A surface that mixes charged helical side chains with hydrophobic residues and stretches of loop poses a chemical problem: a binder must make up for the water it displaces from polar groups while fitting closely against nonpolar ones. Here that surface belongs to the CRISPR-associated endoribonuclease Cas2 of Microvenator marinus, and the binder is a nanobody. All structures and effects on binding are computed, and none has been tested by experiment.

Target sequence: MMRIGINRIIITYDICDDSRRTDIFECLKGFGEHIQYSVFCVELNEISMTRLQAKLAELIQHDEDQVLFFDLGPVQGRGSNAVTAIGKPFKAGTRRAFVL

Starting nanobody sequence: QVQLQESGGGLVQAGGSLRLSCAASGSTSRINFMGWYRQAPGKEREQVAGINFLDDTSYADSVKGRFTISRDNDTVYLQMNSLKPEDTAVYYCAASRAGFARYASDMNYWGQGTQVTVSS

Here is the predicted structure of the unmutated complex.
Amino acid sequence: MMRIGINRIIITYDICDDSRRTDIFECLKGFGEHIQYSVFCVELNEISMTRLQAKLAELIQHDEDQVLFFDLGPVQGRGSNAVTAIGKPFKAGTRRAFVL
Amino acid sequence: QVQLQESGGGLVQAGGSLRLSCAASGSTSRINFMGWYRQAPGKEREQVAGINFLDDTSYADSVKGRFTISRDNDTVYLQMNSLKPEDTAVYYCAASRAGFARYASDMNYWGQGTQVTVSS
């Protein structure tokens, strides 16, 4: 049986222009956990990760900007233990459907 | 600027179905989340359903299992089945630049609204 798993991914970005940097931040806001300046943690399957990469690629200037994706592995596996923190603890957020 | 146009509202008997559509036009490349809110007279506007560019969805508890949100490019649909008189409201399309929006205050753009009336 084949299934698409959820991986924990750390996204970092270095964007030269303030407007483009805001576009990246807004795109990640609400479904990714903003853990440091220009650093998000997301939990995505492979299909969603491909779609996110395509979206971010549309927003950046390829000659000037950089977005890195660190795939930590399955959230119910290697990804759950991949981050060690000093100081404030690491808190990976979770996406969830909201009921209002 | 972004403009949202709702359609598909109307009068329907309880137990019936309606499909709402919302077409976004203008500067839509930065829209990452679209959804539906509703407001009955004298009540606060409440979220009904939302969908983002990854097809992640959210639903109010009161509509789960009866309503389905979907999208096709810059158009969002709300299929409303098993309608109840309590679903009577003006339904508003809304859009956000946020990758996922939880509150009406997160929405950047609003449509004019379409009336849905469910008679018993």
């Amino acid at each position: 049986m084949m299934r698409i798993g959820i991986n924990r991914i750390i996204i970092t970005y270095d964007i030269c222009d303030d407007s483009r940097r805001t576009d990246i931040f807004e795109c990640l806001k609400g479904f990714g956990e903003h853990i440091q300046y220009s650093v998000f943690c997301v939990e995505l399957n492979e299909i969603s990760m491909t779609r996110l990469q395509a979206k971010l690629a549309e927003l950046i200037q390829h000659d000037e900007d950089q977005v890195l994706f660190f795939d930590l592995g399955p959230v119910q596996g290697r990804g759950s233990n991949a981050v060690t923190a000093i100081g404030k603890p690491f808190k990976a957020g979770t996406r969830r459907a909201f009921v209002l | 600027q972004v403009q949202l146009q709702e359609s598909g509202g109307g009068l329907v008997q309880a137990g019936g179905s309606l499909r709402l559509s919302c077409a976004a036009s203008g500067s839509t490349s930065r829209i990452n989340f679209m959804g539906w809110y509703r407001q009955a007279p004298g009540k606060e506007r409440e979220q009904v359903a939302g969908i983002n560019f990854l097809d992640d969805t959210s639903y109010a508890d009161s509509v789960k299992g009866r309503f389905t949100i979907s999208r096709d490019n810059d158009t969002v649909y709300l299929q409303m089945n098993s309608l109840k008189p309590e679903d009577t409201a003006v339904y508003y399309c809304a859009a956000s630049r946020a990758g996922f929006a939880r509150y009406a205050s997160d929405m950047n753009y609003w449509g004019q609204g379409t009336q849905v009336t469910v008679s018993s």

Residues are numbered sequentially along each chain, without an antibody numbering scheme. In the starting model, CDR1 meets target D23 and K55, CDR2 lies against target F31 and the helix bearing R51, and CDR3 follows target E26 into the K29–F31 loop. Each variant is made from, and compared with, the parent sequence, meaning the best design up to that point.

The replacement D55Y in CDR2 is predicted to diminish binding. The aspartate forms a salt bridge with target R51, whereas tyrosine only rests against that arginine. Binder F100 also loses its backbone hydrogen bond to target K29 and its contact with target F31. Although other contacts appear, the missing charge pair and the disturbed CDR3 may together outweigh them.

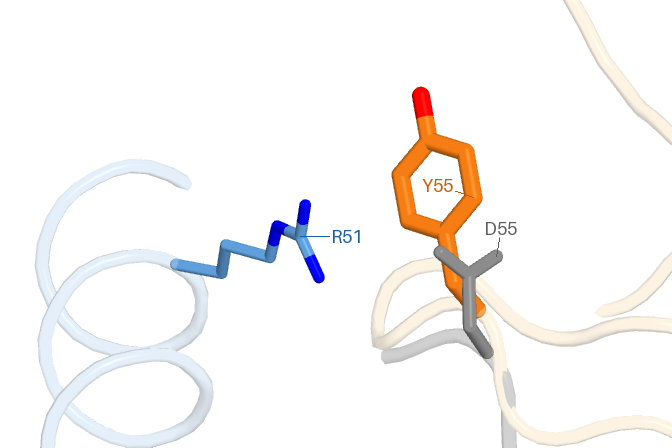
D55Y beside target R51, with the old side chain in gray, the new one in orange and the target in blue. Each close-up shows one of several predicted models, with close polar atoms joined by dashes; only those that persist from model to model count as bonds in the text.

G99N, in CDR3, gives a predicted loss. The glycine backbone hydrogen-bonds to the backbones of target E26 and K29. Asparagine instead bonds to the main chain of target C27 and K29 and touches F31, while binder F100 and R102 lose their hydrogen bonds to the target loop. Making room for a side chain appears to disrupt the close pairing of the two backbones.

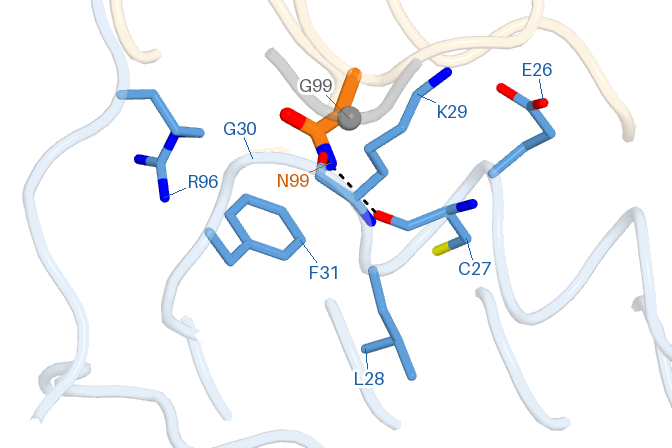
G99N with target residues E26 through F31 and R96.

At the adjacent CDR3 position, F100P produces a large predicted loss. Phenylalanine lies against target G30, F31 and F98 and shares a backbone hydrogen bond with K29. The proline variant cannot be placed reliably on the target, so its contacts are unknown. Proline lacks both the aromatic ring and the backbone NH, and it restricts loop shape; any of these could contribute.

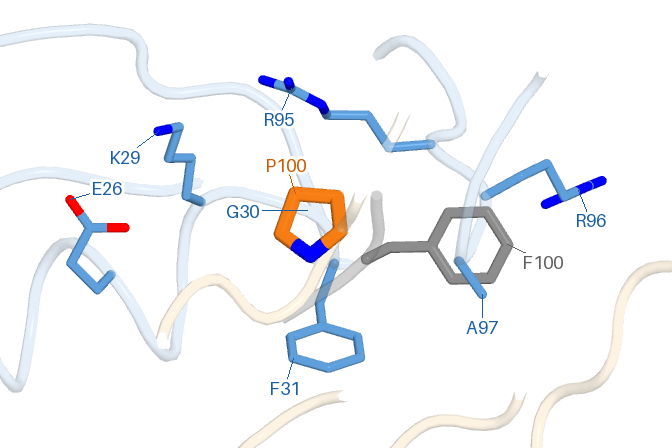
F100P with target E26, K29 through F31, and R95 through A97.

D56W, in CDR2, is predicted to boost binding. A salt bridge to target R95 gives way to packing against target F31, L44 and F98, and binder R102 loses its hydrogen bond to target G30. Covering this hydrophobic patch is probably worth more than an ion pair that competes with water. D56W is carried into the parent sequence.

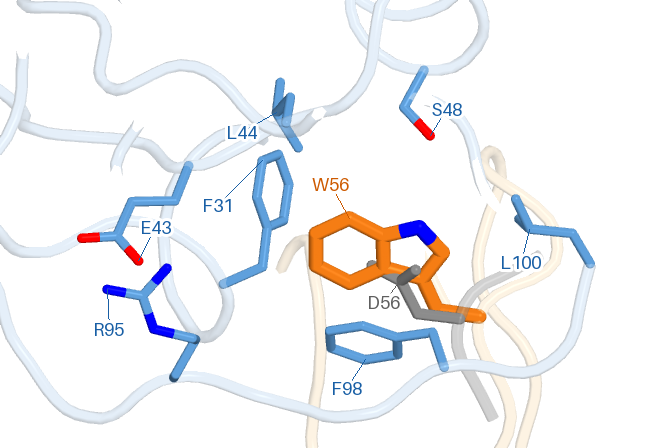
D56W among target residues including F31, L44, R95 and F98.

On this new parent, F100W leaves predicted binding essentially unchanged. Tryptophan keeps the backbone bond to target K29 and the same packing partners, G30, F31 and F98. A close approach between the positive charges of binder R102 and target R96 disappears, without evident benefit. The larger ring seems to do the same job, and F100 is retained.

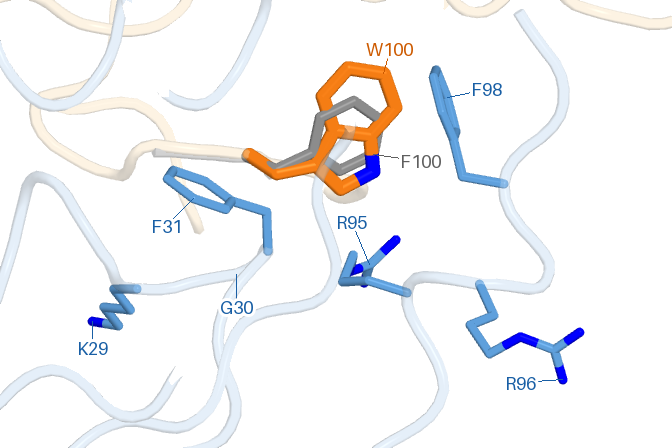
F100W with target K29, G30, F31, R95, R96 and F98.

G99N, now made alongside binder W56, is predicted to diminish binding sharply. The parent glycine still pairs with the backbones of target E26 and K29, but modeling yields no dependable arrangement for the variant. The added packing in CDR2 evidently does not make asparagine acceptable in CDR3.

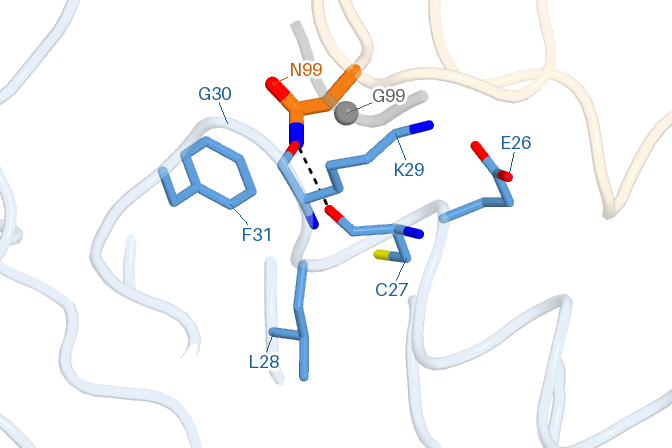
G99N beside the target segment from E26 to F31.

A predicted loss follows the replacement F100T. Threonine still touches target G30 and F31, but it lacks the contact with target F98, and a hydrogen bond to the G30 backbone replaces the one to K29. Binder A98 also loses contact with target K29. A small, branched, polar residue seems a poorer fit to this loop than either aromatic residue.

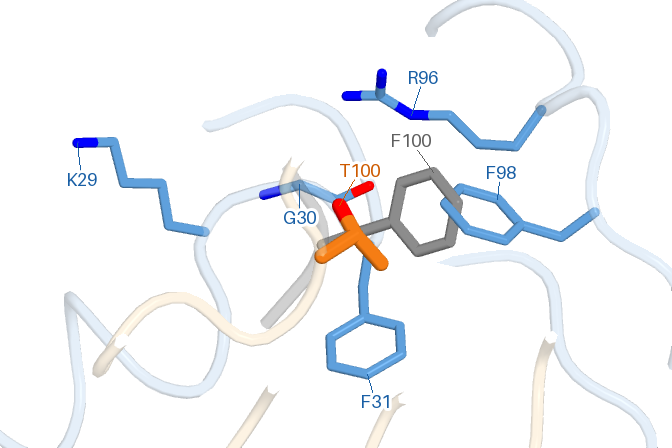
F100T with target K29, G30, F31, R96 and F98.

In CDR2, L54S brings a large predicted loss. Leucine sits against target F31, S48 and R51, and its backbone hydrogen-bonds to R51. With serine, no trustworthy model of the complex emerges. Because serine could in principle make the same backbone bond, removal of the nonpolar side chain is the likelier cause.

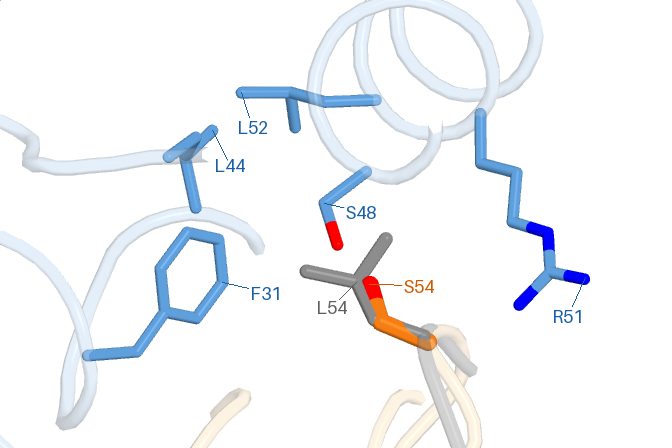
L54S, laid onto the parent's pose, with target F31, L44, S48, R51 and L52.

A98Y in CDR3 yields a predicted gain. Alanine touches only target K29, whereas tyrosine spans both E26 and K29, plausibly by laying its ring along the methylene groups of these charged residues. Binder R97 also acquires a salt bridge to target E26, and binder W56 a contact with target R96, so part of the benefit may be indirect. Y98 joins W56 in the parent sequence.

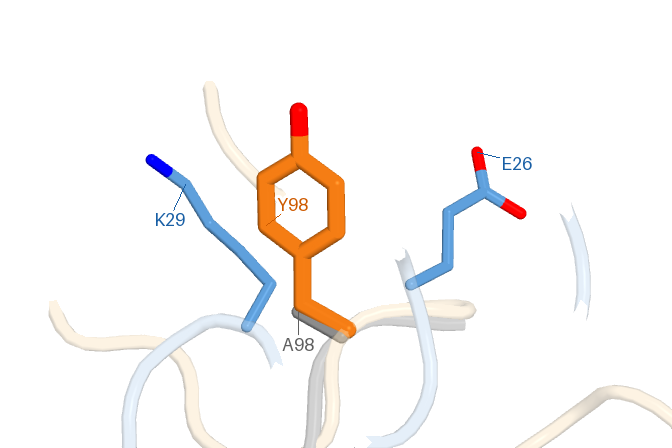
A98Y next to target E26 and K29.

Repeating F100W with binder Y98 in place makes no appreciable difference to predicted binding. In this parent's model, phenylalanine packs only against target G30. Tryptophan adds target F31 and preserves the backbone bond to K29, while binder G99 gains a backbone bond to target C27. The extra contacts bring no clear advantage, so phenylalanine stays.

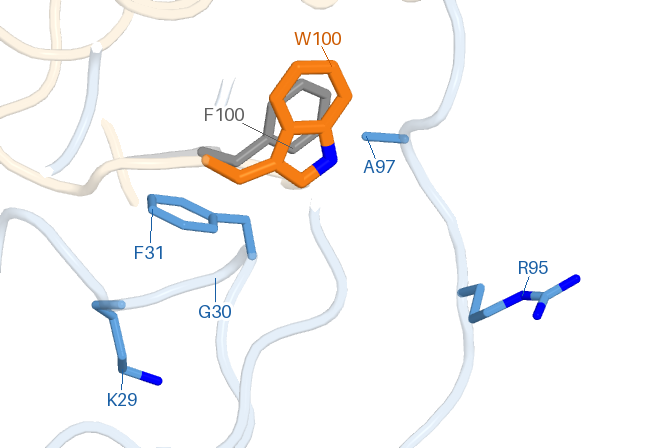
F100W with target K29, G30, F31, R95 and A97.

The CDR1 replacement N32S is predicted to be about neutral. Asparagine hydrogen-bonds to target K55, while the shorter serine only grazes C27 and K55. Among other shifts, the backbone of binder I31 picks up a hydrogen bond to that lysine. The original bond may therefore be either minor or compensated. The parent keeps N32.

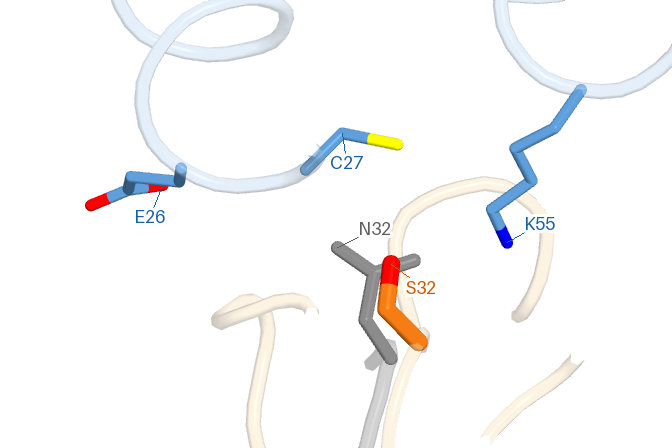
N32S with target E26, C27 and K55.

R30Y, also in CDR1, is predicted to diminish binding greatly. Arginine both packs against target D23 and forms a salt bridge with it. Tyrosine keeps the packing and reaches target L59, but cannot pair with the charge; meanwhile, binder W56 exchanges target R96 for L100. A rigid ring may sit poorly beside the carboxylate, although the contacts alone do not explain the size of the effect.

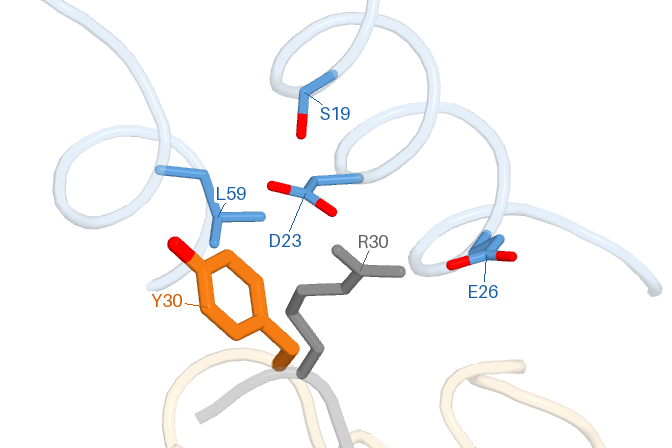
R30Y with target S19, D23, E26 and L59.

With D55F in CDR2, predicted binding stays about the same. The salt bridge to target R51 becomes a packing contact, and binder W56 no longer touches target R96. This charge pair thus appears replaceable. Tyrosine's poorer showing here could reflect its hydroxyl group or its different parent sequence, and these variants cannot separate the two. D55 remains.

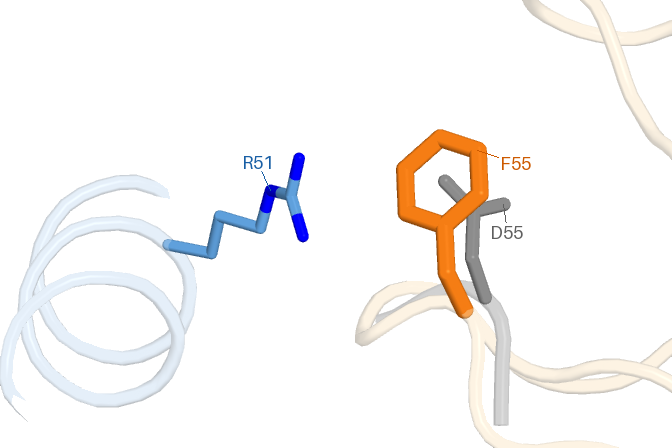
D55F beside target R51.

R30L gives neither a predicted gain nor a loss. Leucine maintains packing against target D23 without the salt bridge, and binder R97 forms its own bridge to that aspartate. A charge at binder position 30 therefore seems dispensable, at least when an aliphatic side chain holds the contact and another arginine pairs with the acid. The parent sequence is unchanged.

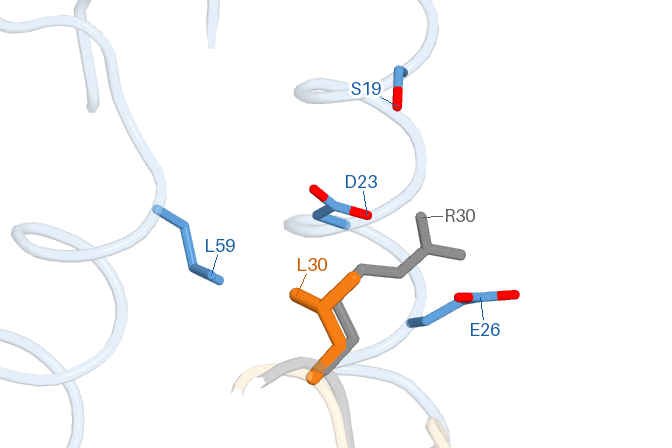
R30L near target S19, D23, E26 and L59.

In CDR3, G99Q leads to a large predicted loss. Glycine makes its two main-chain hydrogen bonds to target E26 and K29, whereas the position of the glutamine variant on the target is too uncertain for contacts to be assigned. Together with both asparagine variants, this suggests that the position has little room for a side chain, or needs a backbone conformation that glycine adopts most easily.

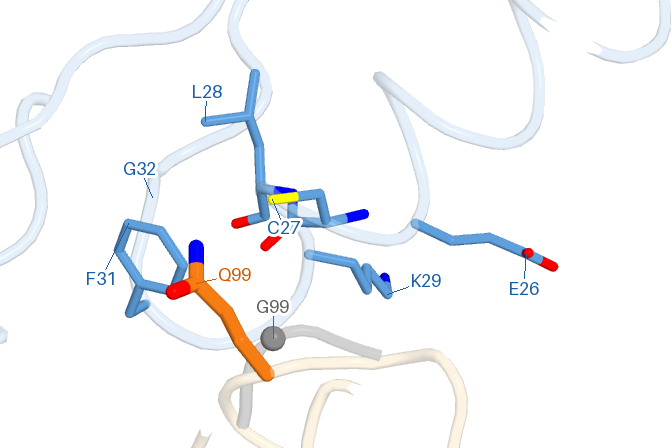
G99Q, laid onto the parent's pose, with target E26 through K29, F31 and G32.

The CDR1 replacement R30S is predicted to diminish binding. Serine makes no lasting contact with the target, giving up both of arginine's interactions with D23. Binder R97 again bridges to target D23, as it does in the leucine variant, which points to the missing packing as the difference between serine and leucine.

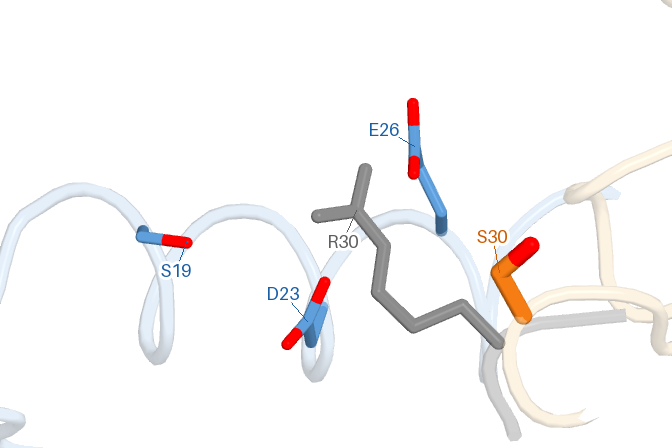
R30S near target S19, D23 and E26.

W56M, in CDR2, produces a predicted gain. In the parent, tryptophan lies against target F31, L44 and R96. Methionine keeps target F31 and trades the other two for target F98 and L100, while binder F53 gains a backbone hydrogen bond to target R51. Both residues offer the nonpolar surface that the original aspartate lacks, but the flexible methionine may conform better to the patch and let CDR2 settle against the helix. M56 replaces W56 in the parent sequence.

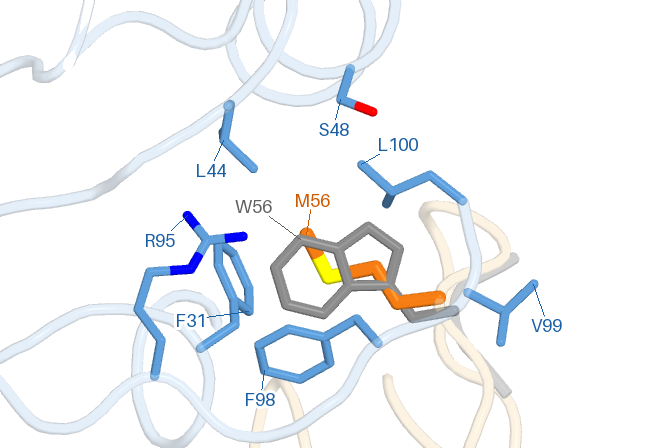
W56M among target residues including F31, L44, F98 and L100.

The best design overall is this last variant, which differs from the starting nanobody by D56M and A98Y. Its interface is modeled with confidence, and it is predicted to bind far better than the start.

Final nanobody sequence: QVQLQESGGGLVQAGGSLRLSCAASGSTSRINFMGWYRQAPGKEREQVAGINFLDMTSYADSVKGRFTISRDNDTVYLQMNSLKPEDTAVYYCAASRYGFARYASDMNYWGQGTQVTVSS

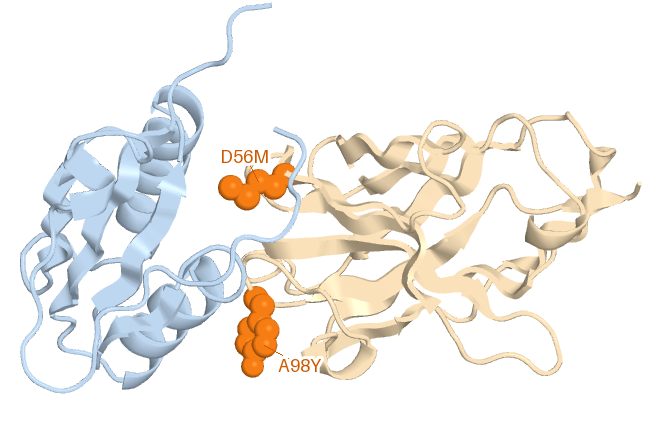
The final complex, with the target in pale blue, the binder in pale orange and the changed side chains, M56 and Y98, as orange spheres.

For this target, the predictions favor a binder that covers the hydrophobic patch around target F31 while pairing its CDR3 backbone with target E26 and K29. In CDR2, that means keeping leucine at position 54, next to the extensively packed F53, and placing a nonpolar residue at 56, where methionine is preferred to tryptophan and tryptophan to aspartate. In CDR3, the models favor tyrosine at 98 across target E26 and K29, glycine at 99, and either phenylalanine or tryptophan at 100. Binder position 30 fares best with arginine or leucine against target D23. Individual polar side-chain contacts seem to matter less, since N32S, D55F and R30L each give one up with little predicted effect. The predictions argue against amide side chains at binder position 99, proline or threonine at 100, serine at 54, and serine or tyrosine at 30, as well as tyrosine at 55 in the one background where it is examined.